A phenylalanine flanked by glutamates stands out from one helix of the target, a DinB family protein from Armatimonadota, and a nanobody is modelled against the surface around it. All structures and binding outcomes here are computed, not measured.

Target sequence: MLETYLDLLEMDYFEIGEAFKGLSDENVWKRPADSLLSVGEIAGHICYWEASRLAGGGGNLDGHAATDTDACRVSSPLIDSRFAYFPNTLATSPSEEHLAMTASDVFRELMRVHTESVAAFRESNPDLDSRAAGWPEDVTHKEKLKYLIFHVAYHTGQIYTARHLLGEKTVDN

Starting nanobody: EVQLVESGGGLVQAGGSLRLSCVASGITIGNHYMAWYRQPPGNERDWVATIIGSYKRYADSVKGRFTVSRDNAKNTLYLQMNSLEPEDTATYYCWDAVYDIWGQGTLVTVSS

Predicted starting complex, target first:
């Protein structure tokens, strides 16, 4: 049921809000270690796949469709293919435009992209049991939603961990 | 033009209640991540409450006394304030994270 899945996704974005409380501008783009992504880079990864799954732009689990952001119905500096695949993100740096975004800017972009991507998905109103065009043949719209809910949740956990490694205290987790 | 307009502030005695309204125009607030903040005289803005969809969270200083809610049919965010205390005296602002817009504020004065 679509409304159940979207309610679970809202719970995820509630938790992103908690994970961003008190995040410093000094730390938003700071990698806690050479092998770990910054909060900003994790947020970009979340944004990229939220928009790809809900608003088009294609994509698959290995990131092959990540190069066609022109098909995506939502735009953002955070919807950037450098954030699509963890090894590529580590090998790349955020752009000057990214680095200019404060913690508050990143948070607001996450919320805006989420809101607009859900609106786009509701407007297209696909049959959840039908195959998602541009994705592997066994992927339905239901499977995209289920994985998106899971994906946002565990990356939120990574945001908390990155902040703790940088010495920040979080309110709840 | 996109606007948030707060109303419902005023003078109230300690222990009293007020309900603030934040009416949105030019946008539909739907399930947006939104918040109430307050700015006591001569101080910085303090977070009061957050809402996204049906999920809510409150600052410790207001928990149990204040309730945030939303009426999508009226495109309005509310803050119900009960058991008001003099330290609740502030200008109250609503904020929409999606469009990064603030209202102009509504003054609440709690007299002892």
């Amino acid at each position: 049921m679509l409304e159940t899945y979207l309610d679970l996704l809202e719970m995820d974005y509630f938790e992103i809000g908690e994970a961003f409380k008190g995040l410093s501008d000094e730390n938003v783009w700071k990698r806690p270690a050479d092998s770990l992504l910054s909060v900003g880079e994790i947020a970009g990864h979340i944004c990229y796949w939220e928009a790809s799954r809900l608003a088009g732009g294609g994509g698959n689990l290995d990131g092959h469709a990540a190069t066609d952001t022109d098909a995506c119905r939502v735009s953002s500096p955070l919807i950037d293919s450098r954030f699509a695949y963890f090894p590529n993100t580590l090998a790349t740096s955020p752009s000057e435009e990214h680095l200019a975004m404060t913690a508050s800017d990143v948070f607001r972009e996450l919320m805006r992209v989420h809101t607009e991507s859900v609106a786009a998905f509701r407007e297209s109103n696909p049959d959840l049991d039908s195959r998602a065009a541009g994705w592997p043949e066994d992927v339905t719209h239901k499977e995209k939603l289920k994985y998106l809910i899971f994906h946002v949740a565990y990356h939120t956990g990574q945001i908390y961990t990155a902040r703790h490694l940088l010495g920040e205290k979080t309110v709840d987790n | 033009e996109v606007q948030l307009v707060e109303s419902g502030g005023g003078l109230v005695q300690a222990g009293g209640s007020l309900r603030l309204s934040c009416v949105a125009s030019g946008i539909t607030i739907g399930n947006h991540y939104m918040a109430w903040y307050r700015q006591p005289p001569g101080n910085e803005r303090d977070w009061v409450a957050t809402i996204i969809g049906s999920y809510k969270r409150y600052a410790d200083s207001v928990k149990g006394r204040f309730t945030v809610s939303r009426d999508n049919a009226k495109n309005t965010l509310y803050l119900q304030m009960n058991s008001l205390e003099p330290e609740d005296t502030a200008t109250y602002y609503c904020w929409d994270a999606v469009y990064d817009i603030w209202g102009q504020g509504t003054l609440v004065t709690v007299s002892s």

Numbering runs sequentially along each chain, not by an antibody scheme. That phenylalanine is the target's F14, and at the outset the binder's I52, Y55 and R57, all in CDR2, gather around it. The binder's Y33, in CDR1, lies against target G17, F107 and M111, while CDR3 follows the target helix bearing R108 and T115. Every swap is in the binder, and each variant is built on and compared with the incumbent, the best design so far.

## Variant 1: Y33L and Y55L

Carrying Y33L and Y55L, the binder forms a predicted interaction far weaker than the starting design's. Y33 covers target G17, F107 and M111, while Y55 lies across target D7, E10, M11 and F14 and hydrogen-bonds to D7's side chain and backbone. Leucine offers neither the reach nor the hydroxyl. No reliable pose emerges, and either swap could be responsible.

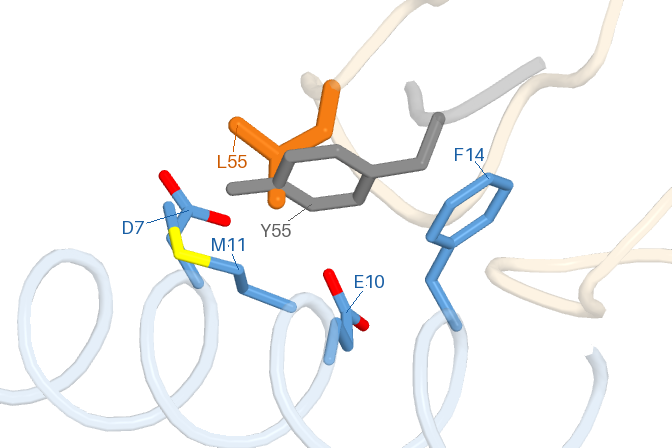
Y55L beside target D7, E10, M11 and F14, with the old side chain gray, the new one orange and target residues blue. Throughout, dashed lines are the polar contacts of just the one model drawn; the text follows the consensus of the predictions, so the two can differ.

## Variant 2: A97P and V98F

If A97P and V98F are made, predicted binding is much poorer. In CDR3, A97 rests on target M111, and V98 on target R112 and T115. Proline restricts the backbone and phenylalanine needs more room, so either might unseat the loop, but the model cannot place this binder with confidence.

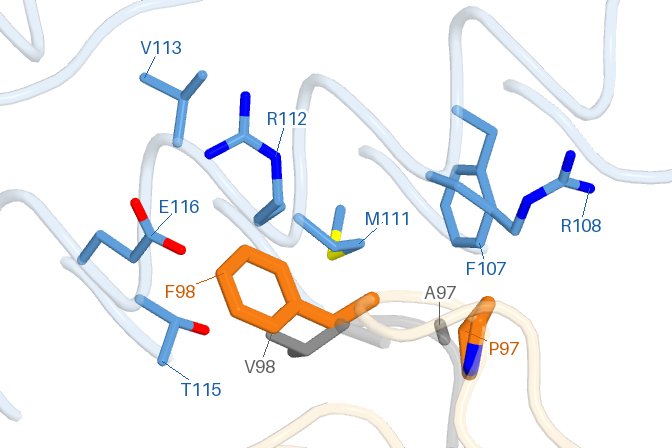
A97P and V98F, overlaid on the earlier pose, near target M111, R112 and T115.

## Variant 3: R57Y and D100A

R57Y with D100A is a large predicted loss for binding. The binder's R57 lies on target F14 and forms a salt bridge with E18, while its D100 pairs with target R108. Both charges disappear, which plausibly outweighs any relief from no longer having R57 near the target's positive K21. The pose becomes uncertain.

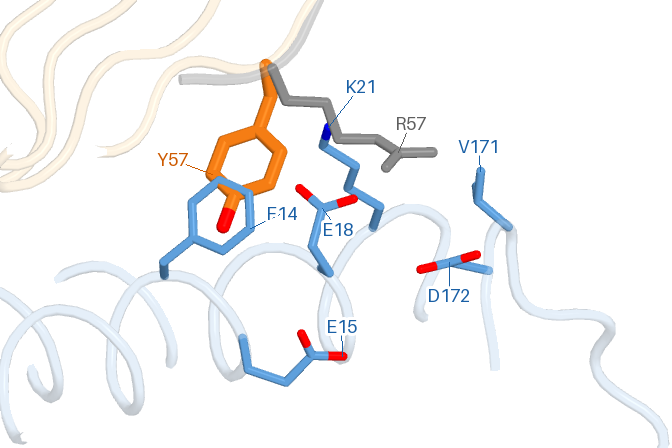
R57Y, overlaid on the earlier pose, near target F14, E18 and K21.

## Variant 4: Y33W and R57E

Modelled binding under Y33W and R57E is severely impaired, with no dependable pose. Tryptophan may be too wide for the space Y33 fills against target G17, F107 and M111. Glutamate at binder position 57 would face target E18, turning attraction into repulsion. The two effects cannot be separated.

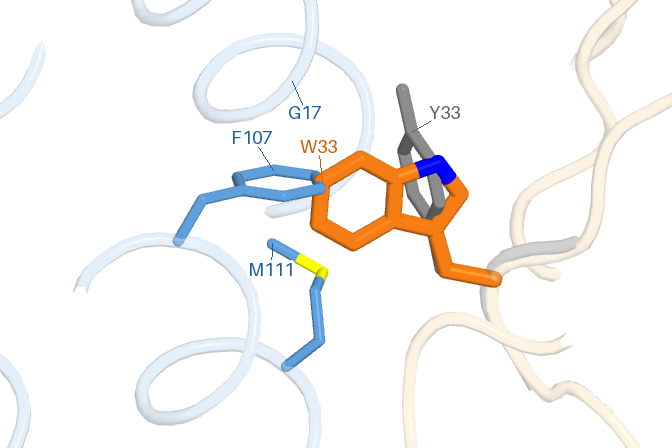
Y33W, overlaid on the earlier pose, near target G17, F107 and M111.

## Variant 5: H32F and Y55E

All told, the H32F and Y55E variant is predicted to bind far more weakly. The binder's H32, in CDR1, touches target T115. Replacing Y55 with glutamate removes a ring from target F14 and brings negative charge toward D7 and E10. That looks the likelier problem, though there is no settled pose to confirm it.

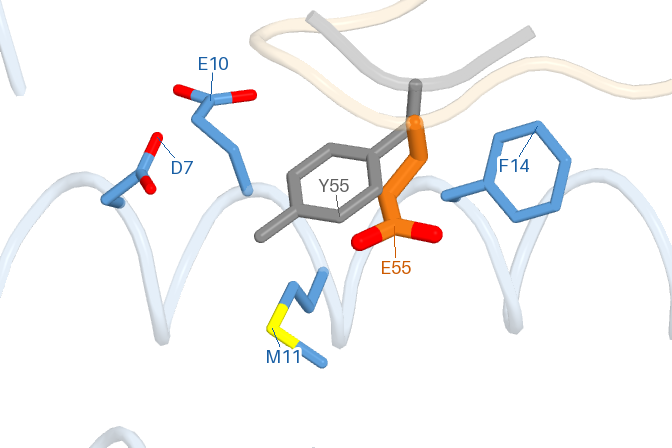
Y55E beside target D7, E10, M11 and F14.

## Variant 6: I52L and Y99D

The binder with I52L and Y99D is expected to bind more avidly than the incumbent. L52 meets the same target residues as I52, namely E10, Y13 and F14, and CDR3 position 99 has no lasting contact before or after. The binder's T50 now packs against F14 too. Leucine's different branching may let CDR2 settle better, but neither swap is isolated. Both carry forward.

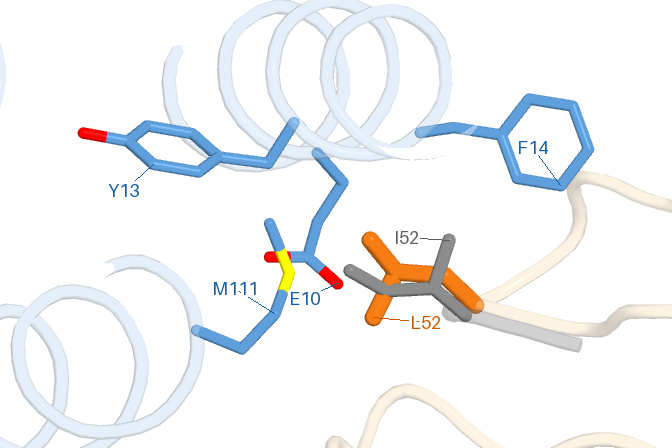
I52L beside target E10, Y13, F14 and M111.

## Variant 7: T50F and Y55H

Carrying T50F and Y55H, the binder makes a much weaker predicted interaction than the incumbent. T50 already touches target F14, so a phenyl ring there may crowd it. Histidine is aromatic and polar, but probably too short to reproduce Y55's bonds to target D7. The model finds no convincing arrangement.

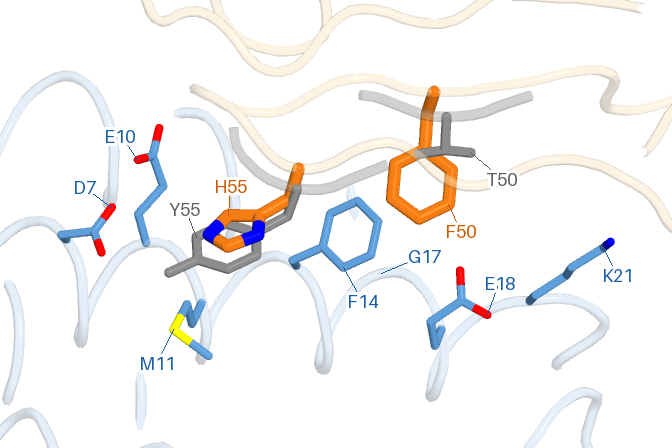
T50F and Y55H near target D7, F14, E18 and K21.

## Variant 8: G30N and R57K

If G30N and R57K are made, binding is likely to be comparable. Position 30, in CDR1, has no stable contact with either side chain. In the incumbent, R57 lies on target F14 and E18 and forms salt bridges with E18 and D172, and lysine reproduces all of this. A long, positive side chain seems to suffice. Neither swap is kept.

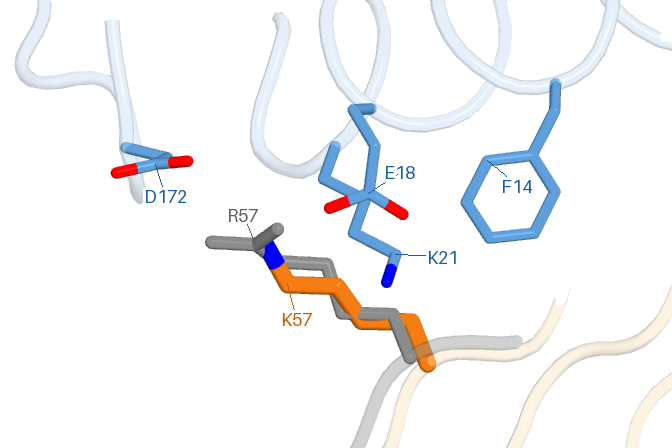
R57K beside target F14, E18, K21 and D172.

## Variant 9: T50F and A97W

T50F with A97W is a heavy loss for predicted binding. Both put large rings in place of small side chains: T50 lies against target F14, and A97 now just grazes target F107 and R108. Crowding at either position could explain why no trustworthy pose appears.

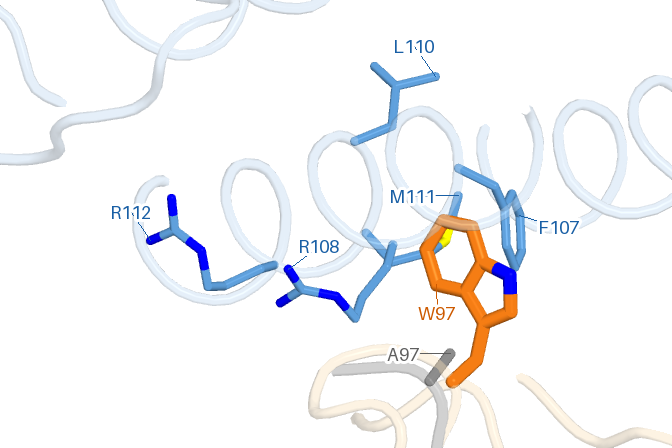
A97W, overlaid on the earlier pose, near target F107, R108 and M111.

## Variant 10: Y55L and R57K

Predicted binding under Y55L and R57K is impaired. K57 keeps the arginine's contacts, as it did in variant 8, which points to Y55L as the cause. Leucine still touches target M11 and F14, but loses D7 and E10, including the hydrogen bonds to D7. Covering the hydrophobic part of this patch is apparently not enough. The incumbent stays.

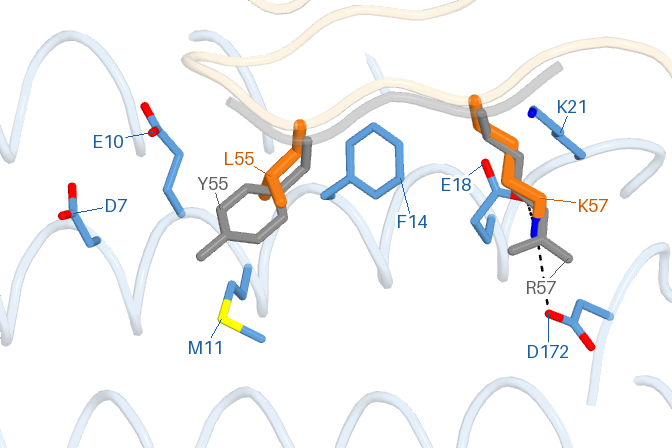
Y55L and R57K near target D7, M11, F14, E18 and D172.

## Variant 11: Y55S and D100E

All told, the Y55S and D100E variant binds far more weakly in the model, and its placement is unresolved. Serine has a hydroxyl, but lacks the ring that covers target F14 and carries that hydroxyl out to D7. Glutamate preserves D100's charge beside target R108, though its extra length may also matter.

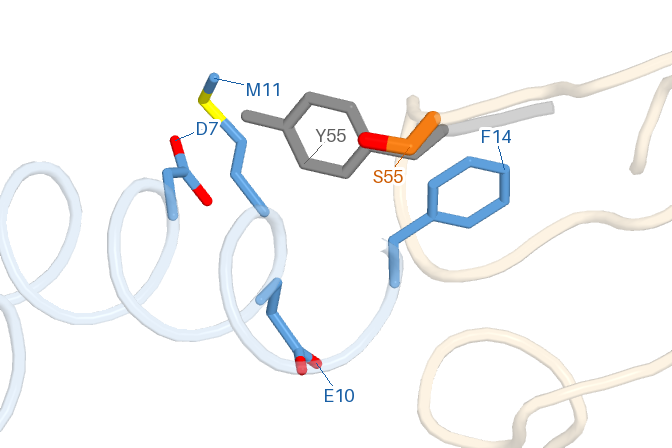
Y55S beside target D7, E10, M11 and F14.

## Variant 12: R57E and D100H

The binder with R57E and D100H is expected to bind much less avidly than the incumbent. E57 would confront target E18 and D172, the arginine's acidic partners, while H100 gives up a negative charge next to target R108. Both look electrostatically unfavorable, but with no firm pose this remains an inference.

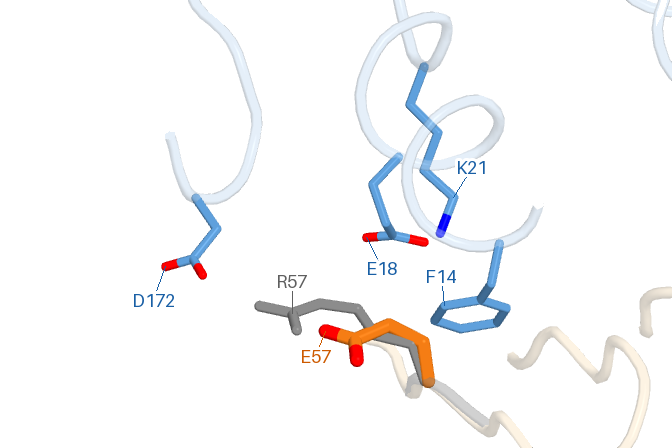
R57E, overlaid on the earlier pose, near target F14, E18 and D172.

## Variant 13: L52F and A97Q

Carrying L52F and A97Q, the binder forms a stronger predicted interaction than the incumbent. F52 keeps target E10, Y13 and F14 and reaches M111. Where alanine only brushed the surface, Q97 packs on target F107 and hydrogen-bonds to K21 and the backbone of G17.

Neighbors adjust as well. The binder's Y33 leaves M111, settles against F14 and hydrogen-bonds to the backbone of target F14 and E18. Y55 loses its packing against target D7, and R57 its packing against E18. Fuller hydrophobic coverage and new polar bonds could both contribute, and the swaps carry forward together.

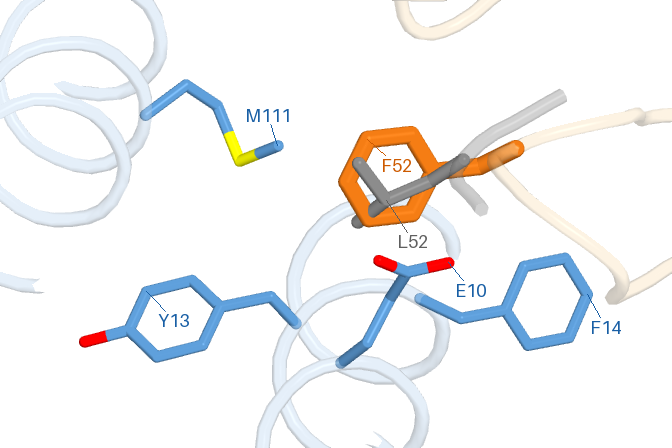
L52F beside target E10, Y13, F14 and M111.

## Variant 14: H32M and K56T

If H32M and K56T are made, binding is likely to be better. By now binder position 32 has no persistent target contact, as histidine or as methionine, and position 56, in CDR2, only skims target F14 before and after. The contacts do not explain the gain. This variant becomes the incumbent.

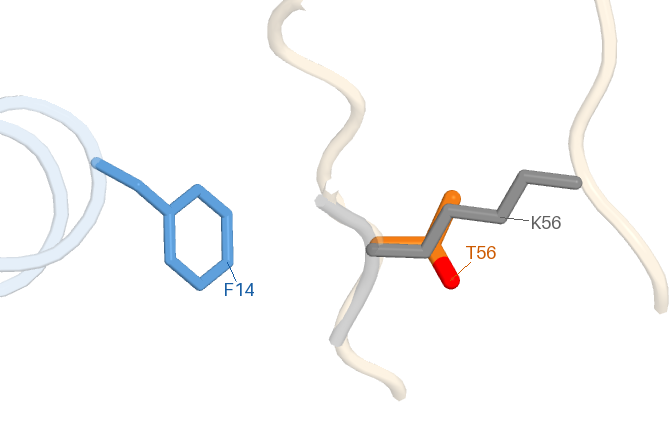
K56T beside target F14.

## Variant 15: F52N and Q97W

F52N with Q97W is a major predicted loss for binding, leaving no credible pose. Asparagine is small and polar where F52 covers target Y13, F14 and M111. Tryptophan is bulky and cannot reproduce the glutamine amide's bonding to target G17 and K21. Either change could undo the fit.

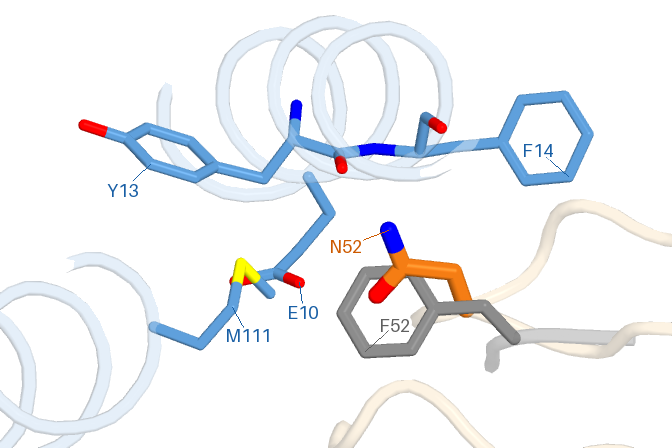
F52N beside target E10, Y13, F14 and M111.

## Variant 16: F52M and Y55M

Computed binding under F52M and Y55M is sharply impaired. M52 keeps target Y13 and F14 but loses E10 and M111. M55 keeps target E10, M11 and F14, yet makes no hydrogen bonds to D7. The binder's Q97 also loses its bond to target K21, Y33 trades a backbone bond from target F14 to G17, and R57 shifts toward target E18. Flexible chains seem to hold this surface less well than the rings do.

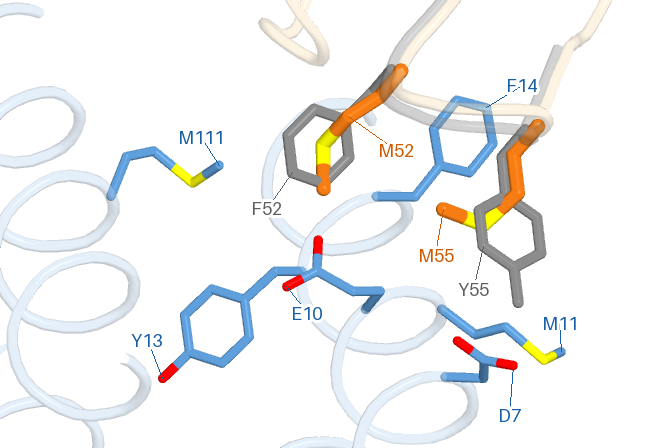
F52M and Y55M near target D7, Y13, F14 and M111.

## Variant 17: T50V and Y55F

All told, the T50V and Y55F variant is predicted to bind far more weakly. Each swap roughly preserves shape while removing a hydroxyl. In the incumbent, T50 hydrogen-bonds to target E18 and K21, and Y55 to target D7. No assured pose remains, suggesting that at least one of these hydroxyls matters greatly.

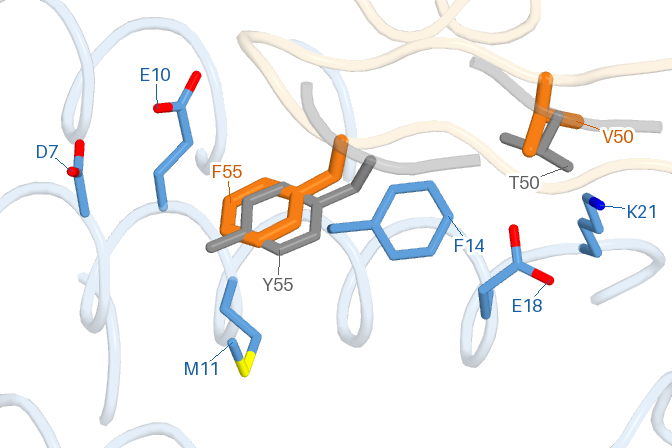
T50V and Y55F near target D7, F14, E18 and K21.

## The resulting design

The best design overall is variant 14, which differs from the start by H32M, I52F, K56T, A97Q and Y99D. It is predicted to bind far better than the starting nanobody, and its interface is modelled with confidence.

Final nanobody: EVQLVESGGGLVQAGGSLRLSCVASGITIGNMYMAWYRQPPGNERDWVATIFGSYTRYADSVKGRFTVSRDNAKNTLYLQMNSLEPEDTATYYCWDQVDDIWGQGTLVTVSS

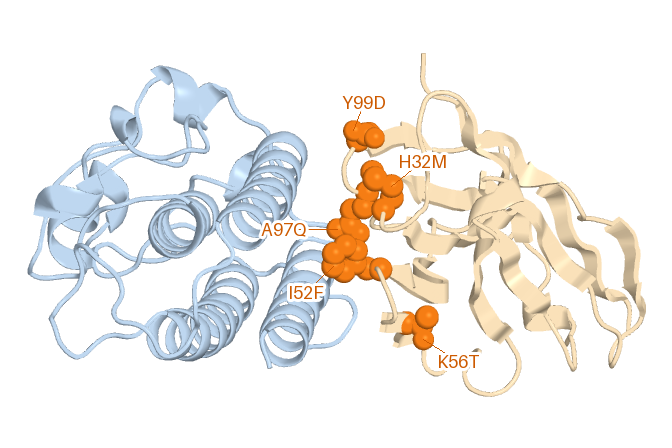
The whole final complex, with the target pale blue, the binder pale orange and side chains that differ from the start as orange spheres.

## What the target wants

The predictions favor surrounding target F14 with side chains that also satisfy its polar neighbors. Binder position 55 has the strongest case: tyrosine covers F14 and bonds to target D7, and every variant replacing it fares worse. Position 52 suits a hydrophobic residue, with phenylalanine spanning target Y13, F14 and M111 in the best design. Y33 and the small T50 combine packing on F14 with hydrogen bonds around target E18.

Position 57 favors a long positive side chain, arginine or lysine; the final arginine pairs with target E15 and D172. Glutamine suits position 97, reaching target K21 and the G17 backbone. At the edges, the binder's framework W47 rests on target K21 and V171, V98 on target R108 and M111, and D100 hydrogen-bonds to target S104.

The predictions disfavor negative charge at binder positions 55 and 57, large rings at 50 and 97, a small polar residue at 52, and loss of the hydroxyls at 50 and 55. Because the swaps come in pairs, most of these preferences are inferred rather than individually established.